# Redesigning a minibinder against 3-hydroxyacyl-thioester dehydratase Z

The target was bacterial 3-hydroxyacyl-thioester dehydratase Z.

Target sequence: MKHYPTLAGLEALVGQELGLTDWISIDQQRIALFAQATGDHQWIHVDPARAAAGPFGATVAHGFLTLSLLPLFFERSFAIDDVRLGINYGLNKVRFTAPVRVGSRLRGRFVLCGFQALEGGAQLTVEATIELEGSERPACVAETVSRRYV

Starting binder sequence: GEAELWLKAWDLRLKIDDEADTWEDRLNEVIVLQQLREDDNGNLRIIIYMNGGATDEDAEKVKEKAEAVMDEMGISEDEQEKIPIVVIILR

The two are predicted to dock like this:
């Protein structure tokens, strides 16, 4: 967990890593809950017997499940101590670049890519990389946009 | 079989992502995400979502470039028909 004393100070850090989390593991129960919550019951996620004979040799997490972990990873990676309000504005693009087999471990890496001053705050563009343990490709890369106010 | 076609479609989607980095900057900037989906009948498709700044011409170009990747990979005409490319502009 890394702390930055001020939002304004981040402008000088464009291009730099803001934080990196510890690993978390993804089990079948979490995948099943996500399937139930979203209605995405594709067999590659929820049918272990069929998935064992499938393209990945095991069930895999939904790409959107991995993306949905960004708030958790963000909260555990870094904080900006003078920010009073943070608004998730959106995502510019998302890439799902490796299958996340059940039992895999993931972590979040955040790189500041853009800083745009606003009245009372700033818009931040942060590249979030969800790393997959043991893989050359990440599980997910997302260009996130948030607005922070002091 | 089923697993082989799935893996081929997955690899195709990854190669489209990789090649999009080399496409015209405008096209790369408007691609939001891709998904590989299977419908209730078991039919596969690759869906390329573009942001609202994309034009219909951008979508046509992206579809053409993505389909050219199938040819590059040596995916047969019969298999290409089983993995249609769908481009959606988020408006």
């Amino acid at each position: 967990m890394k702390h930055y004393p001020t939002l304004a100070g981040l402008e000088a850090l464009v291009g730099q890593e803001l934080g990196l989390t510890d690993w978390i593991s993804i089990d079948q129960q979490r995948i099943a809950l996500f399937a139930q919550a979203t209605g995405d019951h594709q067999w590659i996620h929820v049918d272990p017997a069929r998935a064992a004979a499938g393209p990945f040799g095991a069930t895999v997490a939904h790409g959107f499940l991995t993306l949905s972990l960004l708030p958790l990873f963000f909260e555990r990676s870094f904080a900006i101590d003078d920010v009073r309000l943070g608004i998730n504005y959106g995502l510019n693009k998302v890439r799902f670049t490796a299958p996340v087999r059940v039992g895999s471990r993931l972590r979040g890496r955040f790189v500041l890519c853009g800083f745009q001053a606003l009245e009372g705050g700033a818009q931040l563009t942060v590249e979030a990389t969800i790393e997959l343990e043991g893989s050359e490709r990440p599980a997910c890369v997302a260009e996130t946009v948030s607005r922070r106010y002091v | 079989g089923e697993a082989e076609l799935w893996l081929k479609a997955w690899d195709l989607r990854l190669k489209i992502d990789d090649e999009a980095d080399t496409w015209e900057d405008r096209l790369n900037e408007v691609i939001v995400l891709q998904q590989l989906r299977e419908d209730d009948n078991g039919n596969l498709r690759i869906i390329i979502y573009m942001n609202g700044g994309a034009t219909d011409e951008d979508a046509e170009k992206v579809k053409e470039k993505a389909e050219a990747v199938m040819d590059e990979m040596g995916i047969s005409e019969d298999e290409q028909e089983k993995i249609p490319i769908v481009v959606i502009i988020l408006r």

All structures and outcomes described here were predicted by computation, and none was measured experimentally.

## 1. L7→K/N28→D

The L7→K/N28→D mutant was predicted to bind the target better, and it became the best design so far. The contacts hardly explained why. In the binder's first helix, K7 rested on target P55 as leucine had. In the second, D28 only grazed target K93 and R95, like the asparagine before it, although a negative charge plausibly suited those basic neighbours.

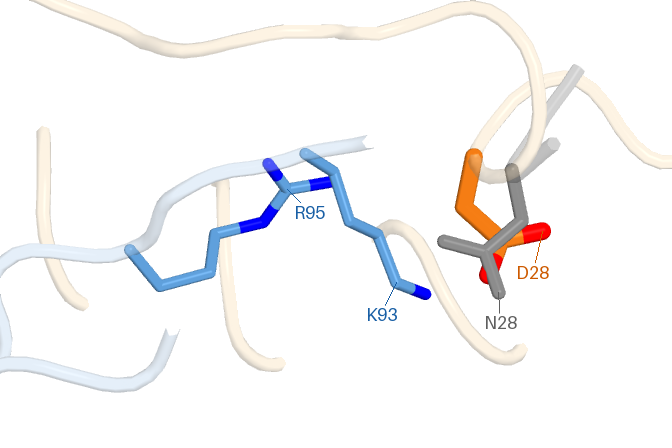
N28→D beside target K93 and R95, with the old side chain gray, the new one orange and target residues blue. Only one of the repeated predictions is pictured each time, with dashes for its possible hydrogen bonds; the text goes by what most predictions agree on, which may be fewer bonds.

## 2. W6→I/Q34→M/R37→S

On this prediction, W6→I/Q34→M/R37→S would weaken binding, so it was set aside. Binder W6 had lain against target W43, I44 and P55, and the smaller isoleucine no longer reached I44. On the binder's first strand, S37 gave up arginine's salt bridge to target D40, while position 34 remained marginal. Binder E38 also lost its hydrogen bond to target W43. Any of these losses could have mattered.

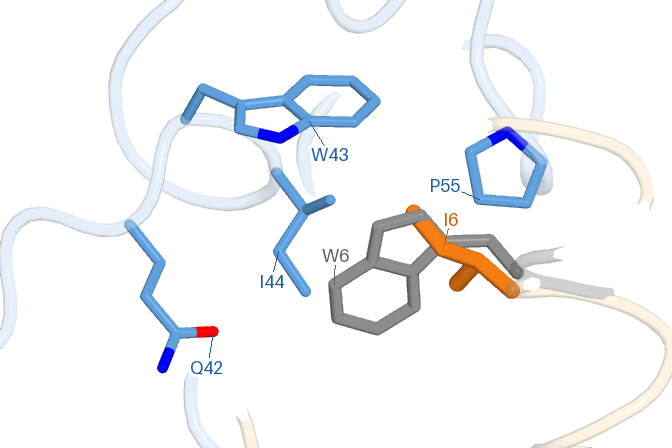
W6→I with target Q42, W43, I44 and P55.

## 3. R13→Y/D17→I/D25→P

Introducing R13→Y/D17→I/D25→P increased the predicted affinity, and all three replacements were carried forward. In the first helix, Y13 kept arginine's hydrogen bond to the backbone of target F96 and added packing against that residue. I17 traded aspartate's salt bridge with target R95 for packing on both R95 and T97. Position 25 stayed off the interface. Broader nonpolar contact probably helped, since even an arginine offers a hydrocarbon stem to lean on, but no replacement was tested alone.

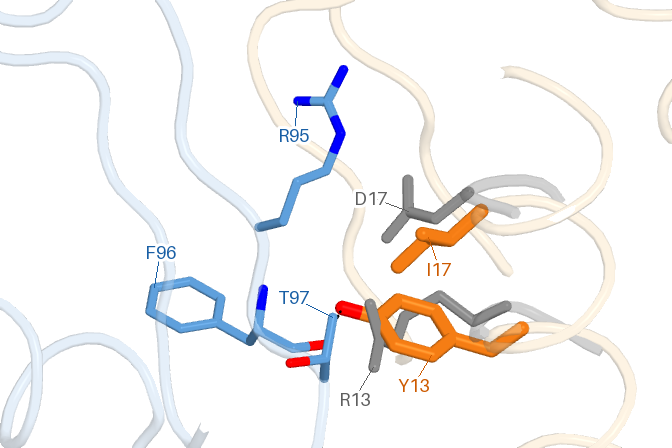
D17→I and R13→Y with target R95, F96 and T97.

## 4. Q35→E/D58→E

For the Q35→E/D58→E mutant, the prediction was about the same binding as the best design so far, which stayed in place. Binder position 35 merely brushed target F64 as either glutamine or glutamate. Position 58, in the third helix, made no lasting contact with the target before or after.

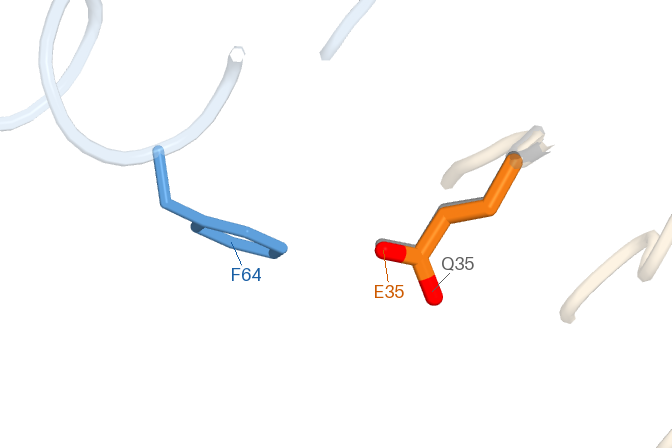
Q35→E beside target F64.

## 5. W6→Y/I17→R/E38→H

By the model's account, W6→Y/I17→R/E38→H would make binding far weaker, and it was dropped. The mutant could not be placed reliably on the target, so its new contacts were unknown. Previously, binder W6 had covered target W43, I44 and P55, I17 had lain on R95 and T97, and E38 had hydrogen-bonded to W43. An arginine facing target R95 might have been repelled, but that remained conjecture.

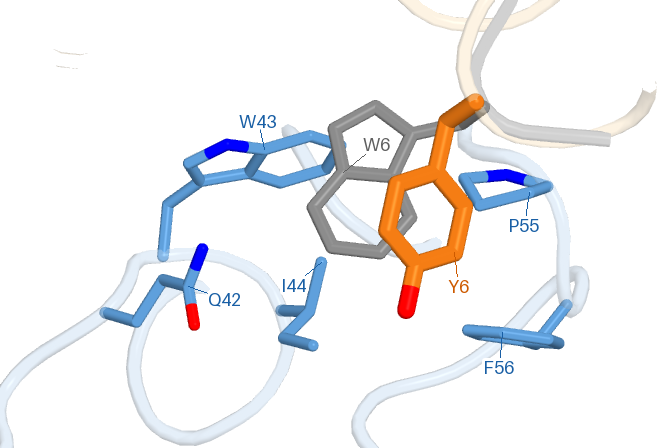
W6→Y, with the mutant laid onto the earlier design's pose, near target Q42, W43, I44, P55 and F56.

## 6. V30→I/Q35→E

Introducing V30→I/Q35→E left the computed affinity essentially unchanged, and neither replacement was kept. Position 30, in the binder's second helix, did not engage the target as valine or isoleucine. E35 again only skimmed target F64, suggesting that little depended on its charge.

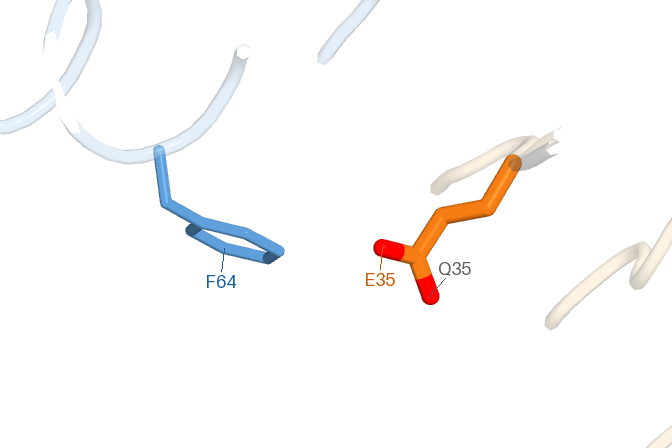
Q35→E next to target F64.

## 7. Q35→L/R37→K/E38→R

The Q35→L/R37→K/E38→R mutant was expected to bind far worse and was discarded. L35 did gain packing on target F64 and F96. Farther along the binder strand, however, K37 failed to keep the salt bridge to target D40 despite its positive charge. R38 lost glutamate's hydrogen bond to target W43 and only grazed that residue and Q42. Binder D28 also lost a salt bridge it had by then formed with target R95. The polar losses apparently outweighed the new packing.

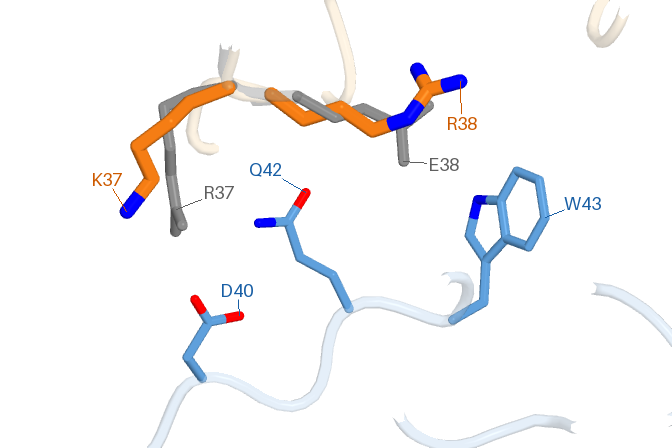
E38→R and R37→K with target D40, Q42 and W43.

## 8. D18→Q/I31→S

On this prediction, D18→Q/I31→S would weaken binding greatly, so it went no further. Neutral Q18 still touched target R137 but could not reproduce aspartate's salt bridge. In a binder loop, I31 had both packed on target R95 and made a backbone hydrogen bond to it, whereas S31 only brushed K93. Binder D28 and V32 lost their bonds to R95 too, and a new salt bridge from binder D21 evidently did not compensate. Isoleucine's bulk may have held this loop in position.

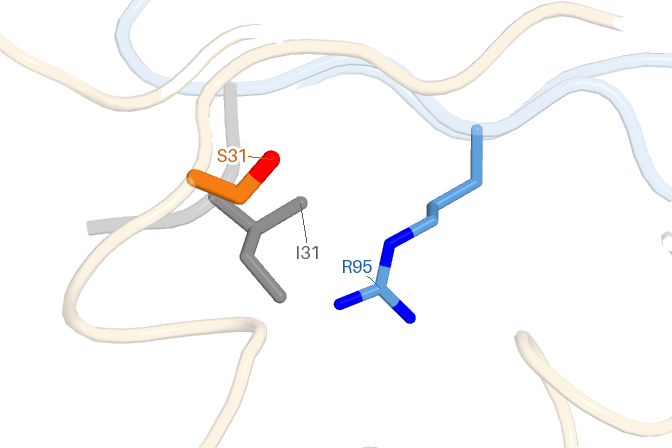
I31→S beside target R95.

## 9. W6→Y/Y13→D

Introducing W6→Y/Y13→D decreased the modelled affinity, and the best design so far stood. Y6 kept target I44 and P55 and picked up F56, but let go of W43. The short, charged D13 lost both the hydrogen bond and the packing that tyrosine had made with target F96, and binder I17 slipped off target T97. Either replacement could have been responsible.

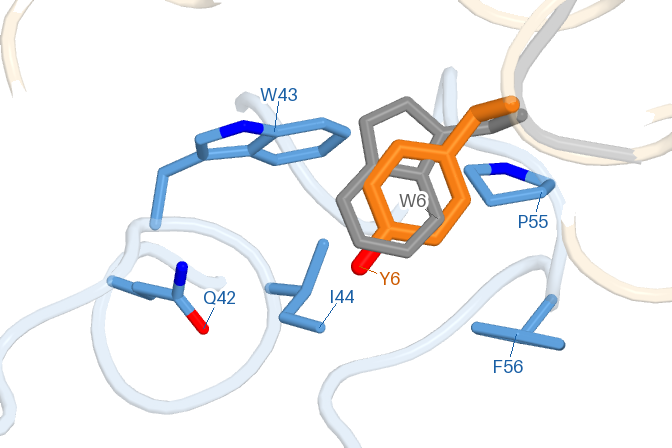
W6→Y with target Q42, W43, I44, P55 and F56.

## 10. E29→D/Q35→E

The E29→D/Q35→E mutant came out with about the same predicted binding and was not adopted. In the binder's second helix, E29 had made no consistent target contact, and D29 came just within reach of target K93. Position 35 remained at the fringe of target F64. Such glancing contacts fitted the lack of change.

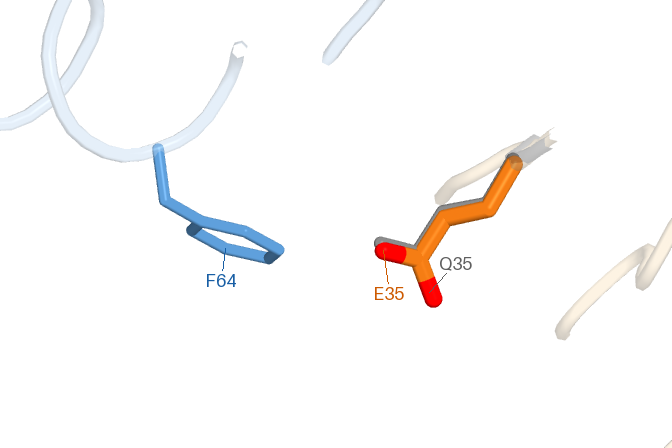
Q35→E at the edge of target F64.

## 11. A3→F/W6→Y/D18→Y

According to the calculation, A3→F/W6→Y/D18→Y would make binding weaker, and it was rejected. Binder A3 had touched only target G54, while F3 spread over W43, A53 and P55 as well. Yet Y6 lay on target P55 and F56, abandoning W43 and I44. Y18 exchanged the salt bridge with target R137 for packing on R137 and T97. The added aromatic surface seemingly could not repay the loss of the tryptophan, the ion pair or both.

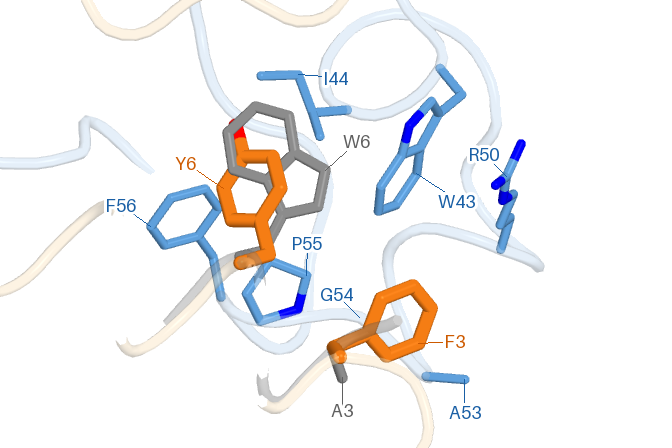
W6→Y and A3→F with target W43, I44, R50, A53, G54, P55 and F56.

## 12. E2→S/V32→L

Introducing E2→S/V32→L left the predicted affinity about where it was, so the design stayed as before. S2 lost glutamate's packing on target W43 and its salt bridge to R50, suggesting that these contacts at the helix tip were dispensable. On the binder strand, L32 kept valine's hydrogen bonds to target V94 and R95. Those bonds involved the backbone, which probably explained the tolerance for a larger side chain.

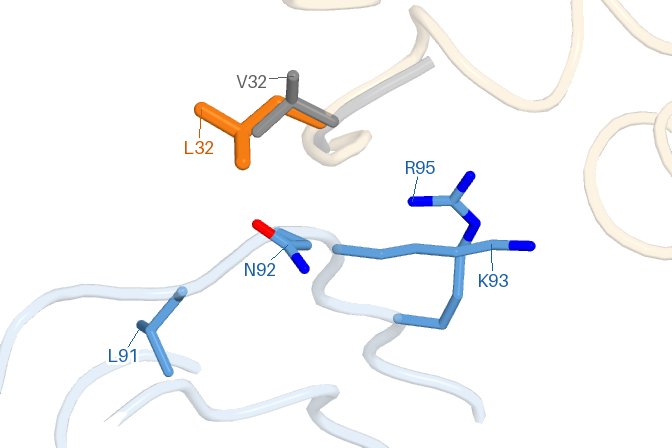
V32→L near target L91, N92, K93 and R95.

## 13. W10→H/Y13→Q

The W10→H/Y13→Q mutant was computed to bind worse and was not kept. Binder W10 had spanned target F56, A98 and P99, and the smaller, more polar histidine lost A98. Q13, like aspartate earlier, made no stable target contact, perhaps because both lacked the reach of arginine or tyrosine toward target F96. Binder L14 and I17 also lost packing on target R137 and T97, respectively, as though the helix sat less snugly.

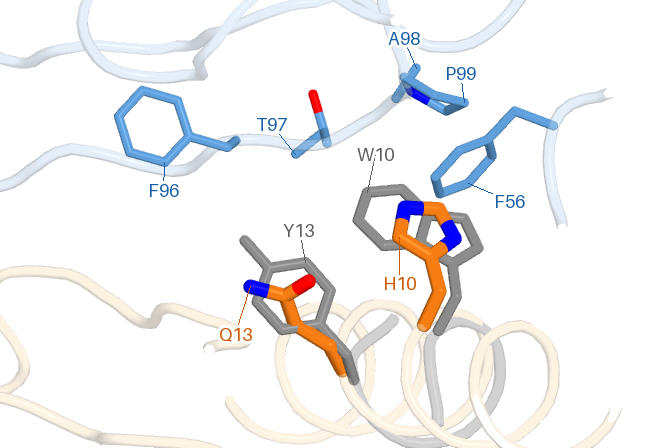
W10→H and Y13→Q with target F56, F96, T97, A98 and P99.

## 14. E29→D/V69→L

On this prediction, E29→D/V69→L would strengthen binding, and the mutant became the best design so far. D29 now formed a salt bridge with target K93, and binder D28 gained a backbone hydrogen bond to target R95. Position 69, in the third helix, remained away from the target. Because E29→D had brought no gain alongside Q35→E, L69 may have contributed indirectly, though the contacts did not show how.

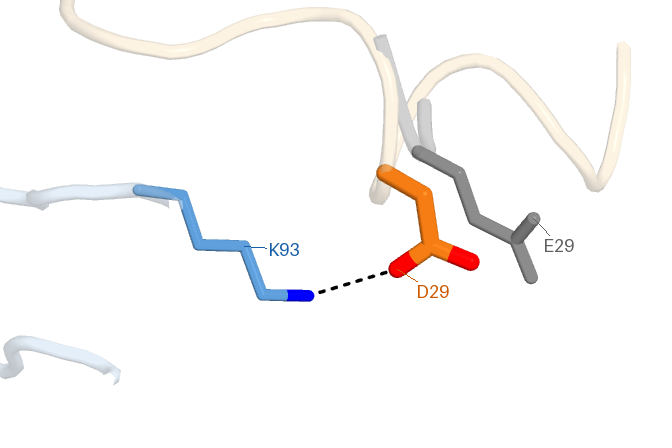
E29→D beside target K93.

## 15. E2→D/L33→R

Introducing E2→D/L33→R lowered the expected affinity, and both replacements were dropped. D2 lost its predecessor's contacts with target W43 and R50, but serine had done the same without apparent cost. Suspicion therefore fell on the binder strand, where L33 had nestled against target F64, V94 and F96. R33 retained F64 and V94, but put a charge on a hydrophobic patch, which was probably unfavorable.

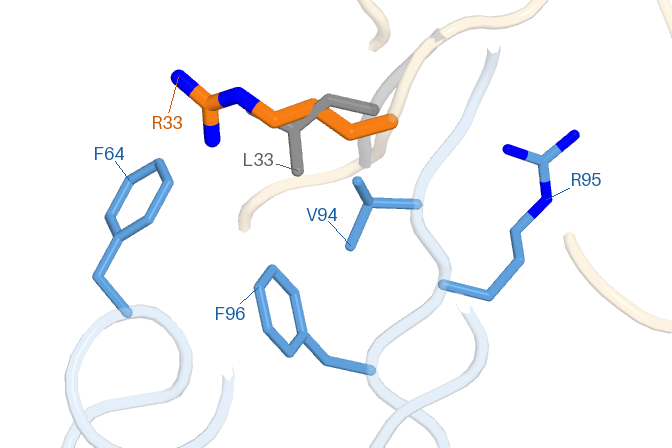
L33→R with target F64, V94, R95 and F96.

## The final design and what the target wants

The best design overall was mutant 14, which carried L7→K/R13→Y/D17→I/D25→P/N28→D/E29→D/V69→L. It had a confidently modelled interface and was predicted to bind far better than the starting design.

Final binder sequence: GEAELWKKAWDLYLKIIDEADTWEPRLDDVIVLQQLREDDNGNLRIIIYMNGGATDEDAEKVKEKAEALMDEMGISEDEQEKIPIVVIILR

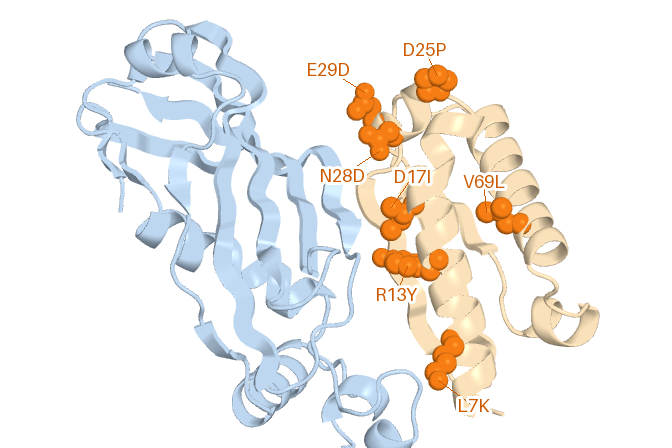
The final complex, with the target pale blue, the binder pale orange and side chains that differ from the start as orange spheres.

Since replacements always came in groups, the preferences at individual positions were inferences. Along the binder's first helix, the predictions favored W6 on target W43, I44 and P55, and W10 on target F56 and T97 through P99. They also favored a long hydrogen-bond donor such as Y13 at the backbone of target F96, and nonpolar I17 over target R95 and T97.

Acidic binder residues suited the target's basic ones, with D18 facing R137, D28 facing K93 and R95, and D29 facing K93. Binder I31 supported the contacts with target R95, the backbone of V32 paired with target V94, and hydrophobic L33 covered target F64, V94 and F96. At the strand's far end, the predictions favored keeping R37 for target D40 and E38 for target Q42 and W43.

Conservative changes at binder positions 30, 32, 35 and 58, and serine at 2, appeared tolerable. The changes to avoid, on these predictions, were smaller residues in place of either interface tryptophan, shorter polar ones at 13 or 31, positive charge at 17, 33 or 38, and loss of the salt bridges at 18 and 37.